Antibody variants against the FZ domain of Frizzled-3

An arginine on a loop stood at the centre of this site, with both antibody chains gathered around it. It belonged to the target, the FZ domain of Drosophila melanogaster Frizzled-3.

Target sequence: PNGLQCQPIAVSACQGLGYNMTALPNLAGHTNQLEAELQIAKLVPLIESGCSRRARFLLCSSLFPLCTPDVPRPVAACKLLCETVRGECMENAPPELMELWPSFLNCDGLPQPEKHELCMQI

Starting antibody Fv: VH: EVQLVQSGAEVKKPGASVKVSCKASGYTFTSRPIHWVRQAPGQGLEWIGGILPSINVAKYRQKFQGRVTMTADTSTSTVYMELSSLRSEDTAVYYCARLNYVDIGGYELKILDVWGQGTLVTVSS VL: DVQVTQSPSSLSASVGDRVTITCRSSQSLTDVYGDNYLSWYLHKPGKAPQLLIYEASYRFSGVPDRFSGSGSGTDFTLTISSLQPEDFATYYCMQYKTWNHTFGQGTKVEIK

All structures and outcomes here were computed, and none was measured experimentally. Numbering runs sequentially along each chain, without an antibody scheme. Antibody residues carry VH or VL, while unlabelled residues, such as that arginine, Arg53, are the target's. Each design was compared with the parent sequence, the best one up to that point.

1. We begin in CDR-H3, with VH glutamate 108 to tyrosine. The glutamate had formed a salt bridge with Arg56 and a backbone hydrogen bond with Arg53. The design ranked worse and was dropped. Tyrosine kept the backbone bond, reached Ile47 and hydrogen-bonded to Arg56, which perhaps did not repay the lost charge pairing in this setting.

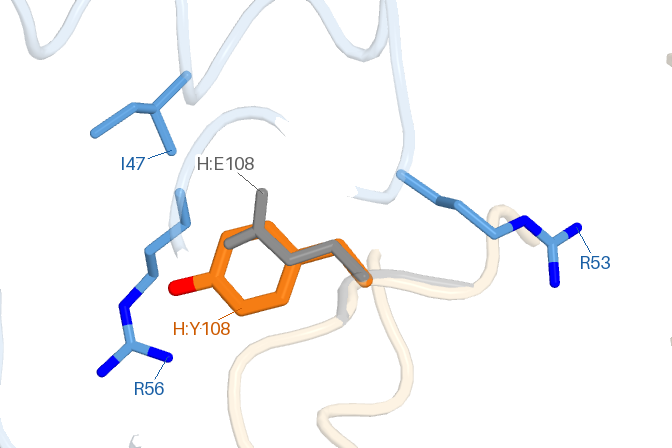
VH glutamate 108 to tyrosine beside Ile47, Arg53 and Arg56, with the old side chain gray, the new one orange and target residues blue. Dashes in these pictures mark polar contacts in a single prediction; some don't hold up in repeat predictions, and the text doesn't count them.

2. Next came VH lysine 110 to tyrosine. The lysine had rested on Gly50 and hydrogen-bonded to its backbone. Predicted affinity hardly moved, so the parent sequence stood. The ring lay across Gly50, Ser52 and Arg53 and bonded to the Ser52 backbone, gains possibly offset by CDR-H2 losing touch with Leu97.

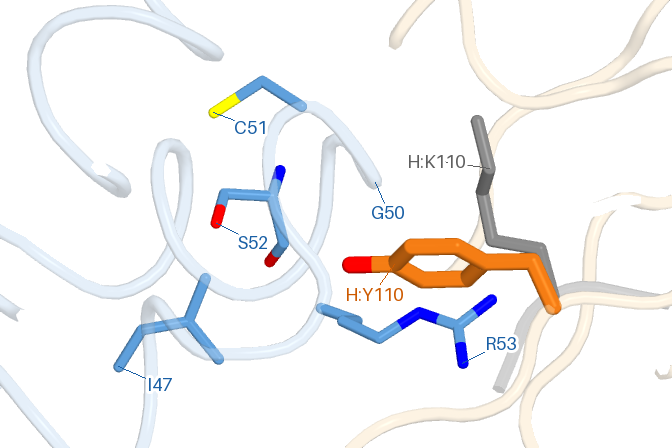
VH lysine 110 to tyrosine, with Gly50, Ser52 and Arg53.

3. VH asparagine 100 to aspartate altered a CDR-H3 residue with no lasting target contact. The design ranked about level and was not kept. Aspartate found no partner on the target either, probably explaining why its charge mattered little.

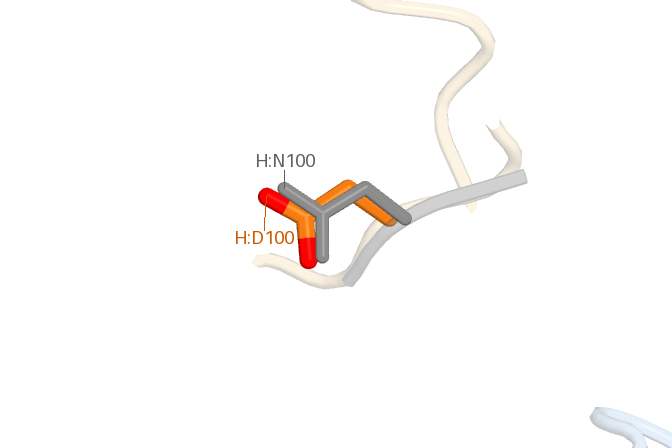
VH asparagine 100 to aspartate, with no target residue near enough to draw.

4. This design paired VH isoleucine 55 to tyrosine with VH tyrosine 107 to phenylalanine. The isoleucine, in CDR-H2, had touched Pro45 and Leu97, and the CDR-H3 tyrosine had met Arg54 and Ile122. The modelled interface deteriorated sharply, and both mutations were discarded. VH Tyr55 held only Pro45, while VH Phe107 added Phe57. A bulky ring may have crowded CDR-H2, but neither mutation was tested alone.

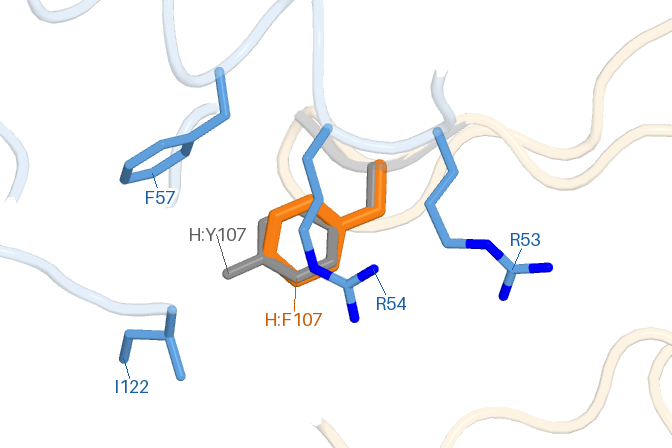
VH tyrosine 107 to phenylalanine among Arg53, Arg54, Phe57 and Ile122.

5. VH tyrosine 107 to valine replaced the same ring against Arg54 and Ile122. The design was predicted to bind better and became the parent sequence. Valine retained both neighbours and also touched Arg53, suggesting that a compact hydrophobic side chain fitted more comfortably here.

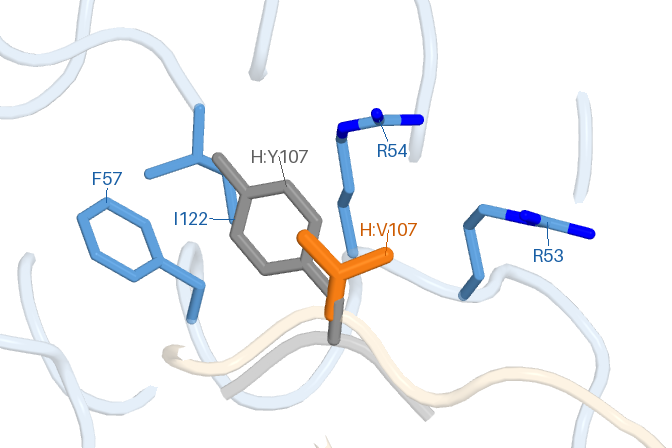
VH tyrosine 107 to valine among Arg53, Arg54, Phe57 and Ile122.

6. In CDR-L3, VL tyrosine 96 to aspartate changed a residue that had only grazed Arg53. Predicted affinity was slightly higher, and the mutation was carried forward. The aspartate made no persistent target contact in this model, although VH Leu109 and VL Asn36 now engaged Arg53. Extra negative charge near that arginine may have helped.

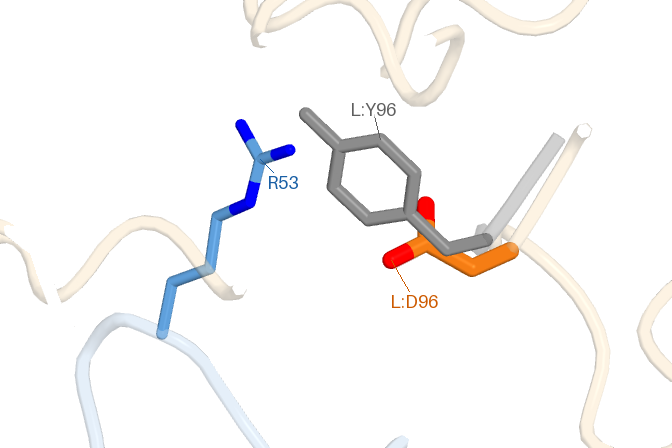
VL tyrosine 96 to aspartate near Arg53.

7. Three neighbours changed together: VH glutamate 108 to tyrosine, VH leucine 109 to isoleucine and VH lysine 110 to tyrosine. Their side chains had met Arg56, Arg53 and Gly50, respectively. The combination was superior by the score, and all three were adopted. VH Tyr108 lay against Ile47 and Arg56, VH Ile109 stayed on Arg53, and VH Tyr110 covered Gly50 and Arg53 while bonding to the Ile47 backbone. Neither tyrosine had helped alone, so they may have cooperated, although the isoleucine or the altered parent sequence could also have been responsible.

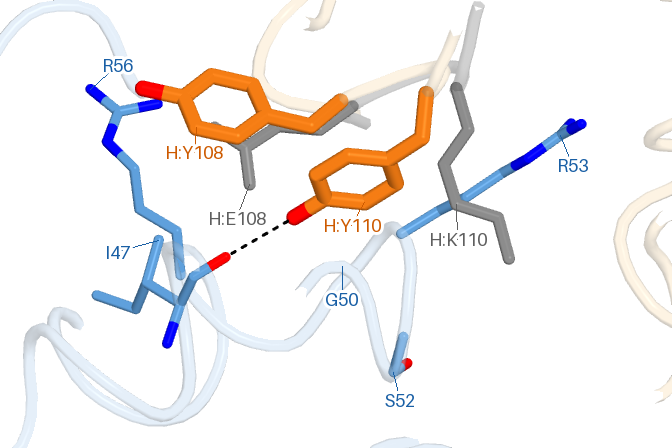
VH glutamate 108 to tyrosine and VH lysine 110 to tyrosine, with Ile47, Gly50, Arg53 and Arg56.

8. Back in CDR-L3 came VL tryptophan 99 to valine. The tryptophan had leaned on Asn92 and bonded to it through the backbone. The ranking was essentially unchanged, and tryptophan stayed. Valine preserved both interactions, so the large ring appeared dispensable.

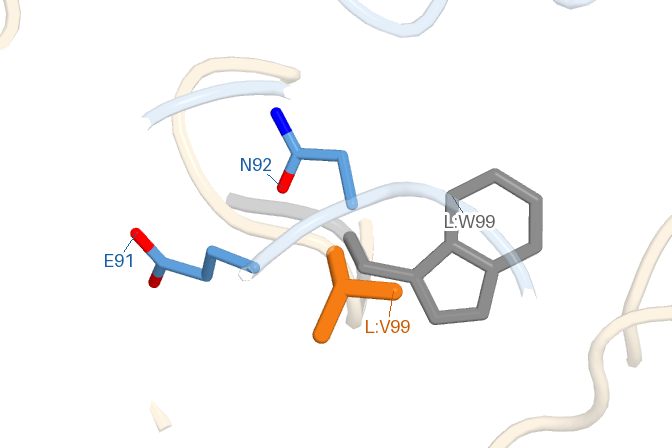
VL tryptophan 99 to valine beside Glu91 and Asn92.

9. VH lysine 59 to threonine shortened a CDR-H2 side chain that had touched Pro94 and bonded to the Glu91 backbone. The design was predicted to bind about equally well and was set aside. Threonine merely brushed Asn92 and Pro94, implying that the lysine's contacts contributed little.

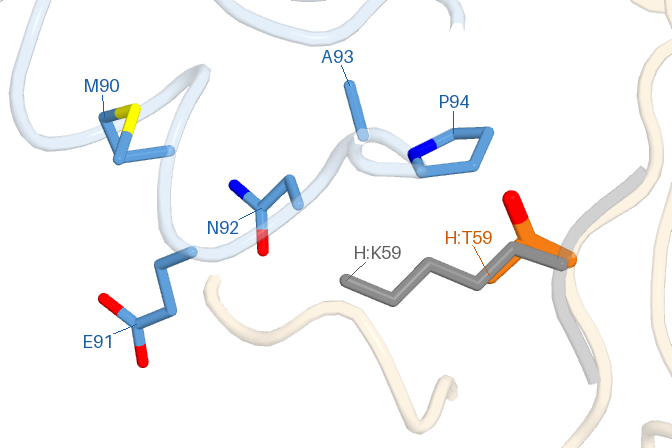
VH lysine 59 to threonine, with Glu91, Asn92 and Pro94.

10. Another design combined VH glycine 106 to tyrosine, VH valine 107 to tyrosine and VH tyrosine 110 to glutamate. The glycine had skimmed the surface around Leu17 and Phe57, the valine had touched Arg53, Arg54 and Ile122, and the tyrosine had engaged Ile47, Gly50 and Arg53. Predicted affinity was far lower, leaving the parent sequence in place. VH Tyr106 met Leu17, Phe57 and Ile122, but VH Tyr107 lost Ile122 and VH Glu110 kept only Gly50. Crowding by adjacent rings and the loss of aromatic cover over Arg53 were both plausible causes.

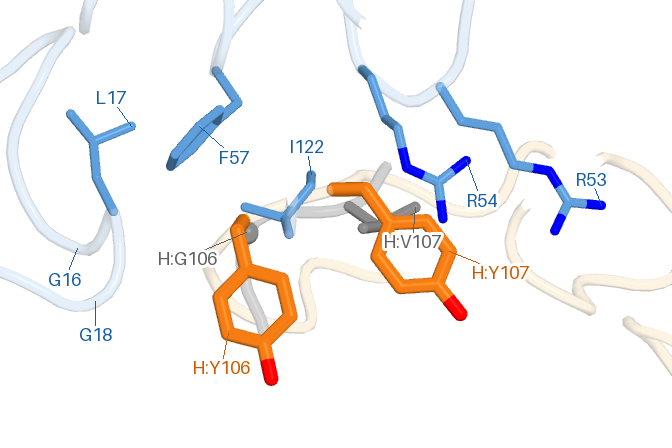
VH glycine 106 to tyrosine and VH valine 107 to tyrosine, with Leu17, Arg53, Arg54, Phe57 and Ile122.

11. VH proline 33 to serine came with VL tyrosine 33 to isoleucine and VL threonine 98 to lysine. The CDR-H1 proline had sat against Glu48 and Ser49, the CDR-L1 tyrosine against Arg54, Leu81 and Thr84, and the CDR-L3 threonine lightly against Asn92. This design was inferior by the score and went no further. VL Lys98 gained a salt bridge with Glu91, but VH Ser33 scarcely reached the target and VL Ile33 retained only Arg54. Lost packing probably outweighed the new charge pair.

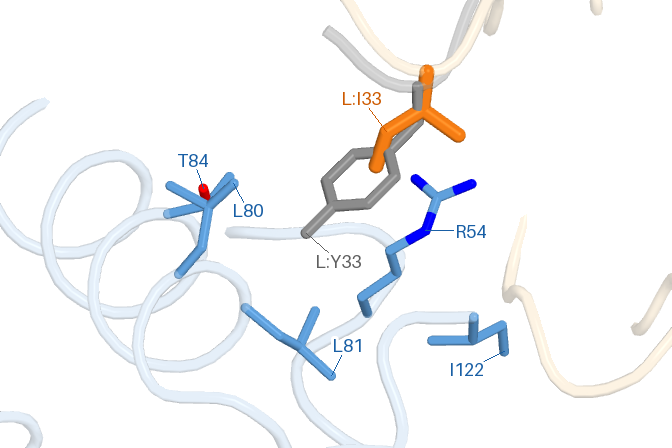
VL tyrosine 33 to isoleucine, with Arg54, Leu81 and Thr84.

12. VH tyrosine 108 to glutamate was joined by VL tryptophan 99 to glutamine. The tyrosine had contacted Ile47, Arg53 and Arg56, and the tryptophan Asn92. The modelled interface was about as good as before, and neither mutation was retained. Glutamate restored the Arg56 salt bridge, and glutamine bonded to the Glu88 backbone, so polar gains may have balanced lost packing.

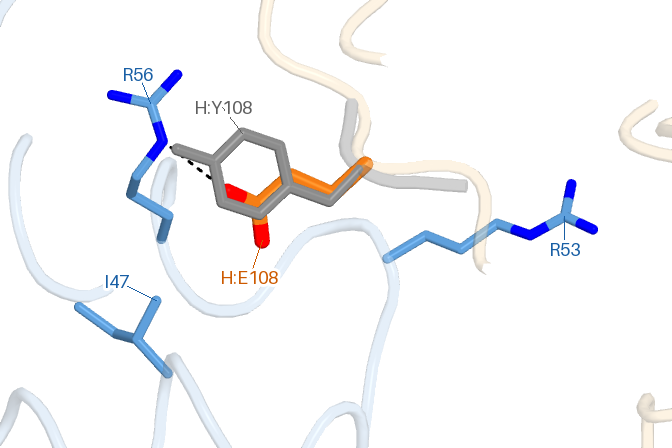
VH tyrosine 108 to glutamate beside Ile47, Arg53 and Arg56.

13. VH isoleucine 55 to valine accompanied VL histidine 101 to phenylalanine. The isoleucine had touched Pro45, whereas the CDR-L3 histidine had no regular target partner. The design ranked slightly better and became the parent sequence. Valine kept Pro45, and phenylalanine likewise lacked a partner. Elsewhere, VH Ser54 bonded to Glu48 and VL Thr98 to the Gly50 backbone, but other contacts disappeared, leaving the small gain without a clear explanation.

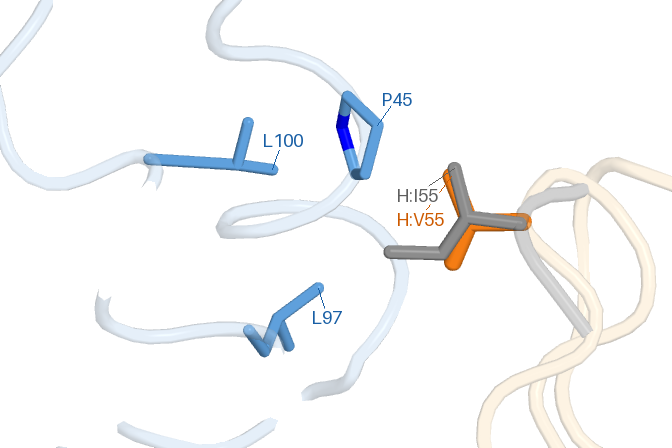
VH isoleucine 55 to valine, with Pro45, Leu97 and Leu100.

14. This design brought together VH valine 107 to tyrosine, VH isoleucine 109 to leucine and VH tyrosine 110 to lysine. All three old residues had touched Arg53, with the valine also on Arg54 and Ile122 and the tyrosine on Ile47 and Gly50. It was predicted to bind far worse and was rejected. VH Tyr107 and VH Leu109 kept the same partners, while VH Lys110 held only Gly50. Added bulk at VH 107 and the missing ring at VH 110 may both have cost something.

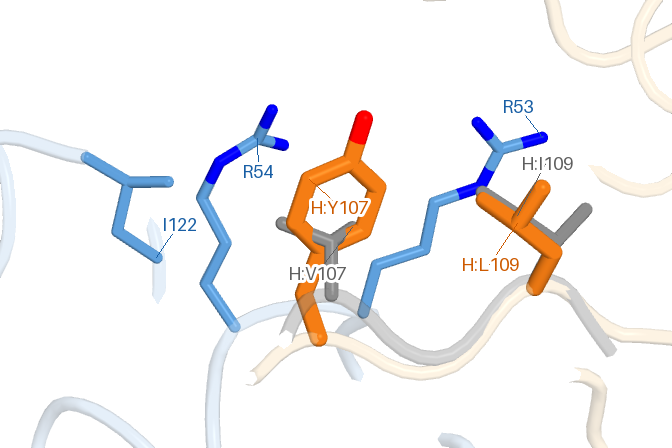
VH valine 107 to tyrosine and VH isoleucine 109 to leucine, with Arg53, Arg54 and Ile122.

Design 13 was the best overall and ranked far above the start, with a confidently predicted interface. It carried VH Val55, VH Val107, VH Tyr108, VH Ile109, VH Tyr110, VL Asp96 and VL Phe101.

Final sequence: VH: EVQLVQSGAEVKKPGASVKVSCKASGYTFTSRPIHWVRQAPGQGLEWIGGILPSVNVAKYRQKFQGRVTMTADTSTSTVYMELSSLRSEDTAVYYCARLNYVDIGGVYIYILDVWGQGTLVTVSS VL: DVQVTQSPSSLSASVGDRVTITCRSSQSLTDVYGDNYLSWYLHKPGKAPQLLIYEASYRFSGVPDRFSGSGSGTDFTLTISSLQPEDFATYYCMQDKTWNFTFGQGTKVEIK

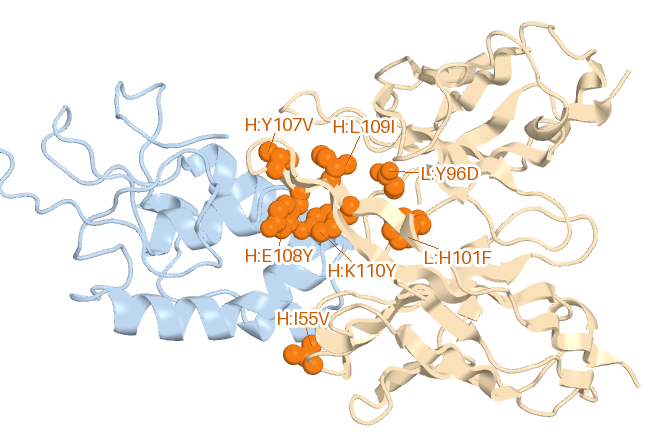
The final complex, with the target pale blue, the antibody pale orange and side chains differing from the start as orange spheres.

What, then, did this target want? The predictions favored surrounding Arg53 and Arg54 with close packing from CDR-H3 and negative charge from VL. In the final model, VL Asp35 formed salt bridges with both arginines, and VL Asp96 paired with Arg53. The clearest single preference was for compact, hydrophobic valine at VH 107. Tyrosines at VH 108 and VH 110, spanning the stretch from Ile47 to Arg56, were favored only as a set with VH Ile109. Around this core, aliphatic CDR-H2 side chains covered Pro45, Pro94 and Leu97, while VH 59 and VL 99 tolerated smaller residues.

The predictions argued against an aromatic ring at VH 107 and against giving up the Arg56 salt bridge without accompanying changes. Less certainly, because the mutations came in groups, they disfavored large rings at VH 55 and VH 106, a charged replacement for VH Tyr110, and losing the packing of VH Pro33 and VL Tyr33.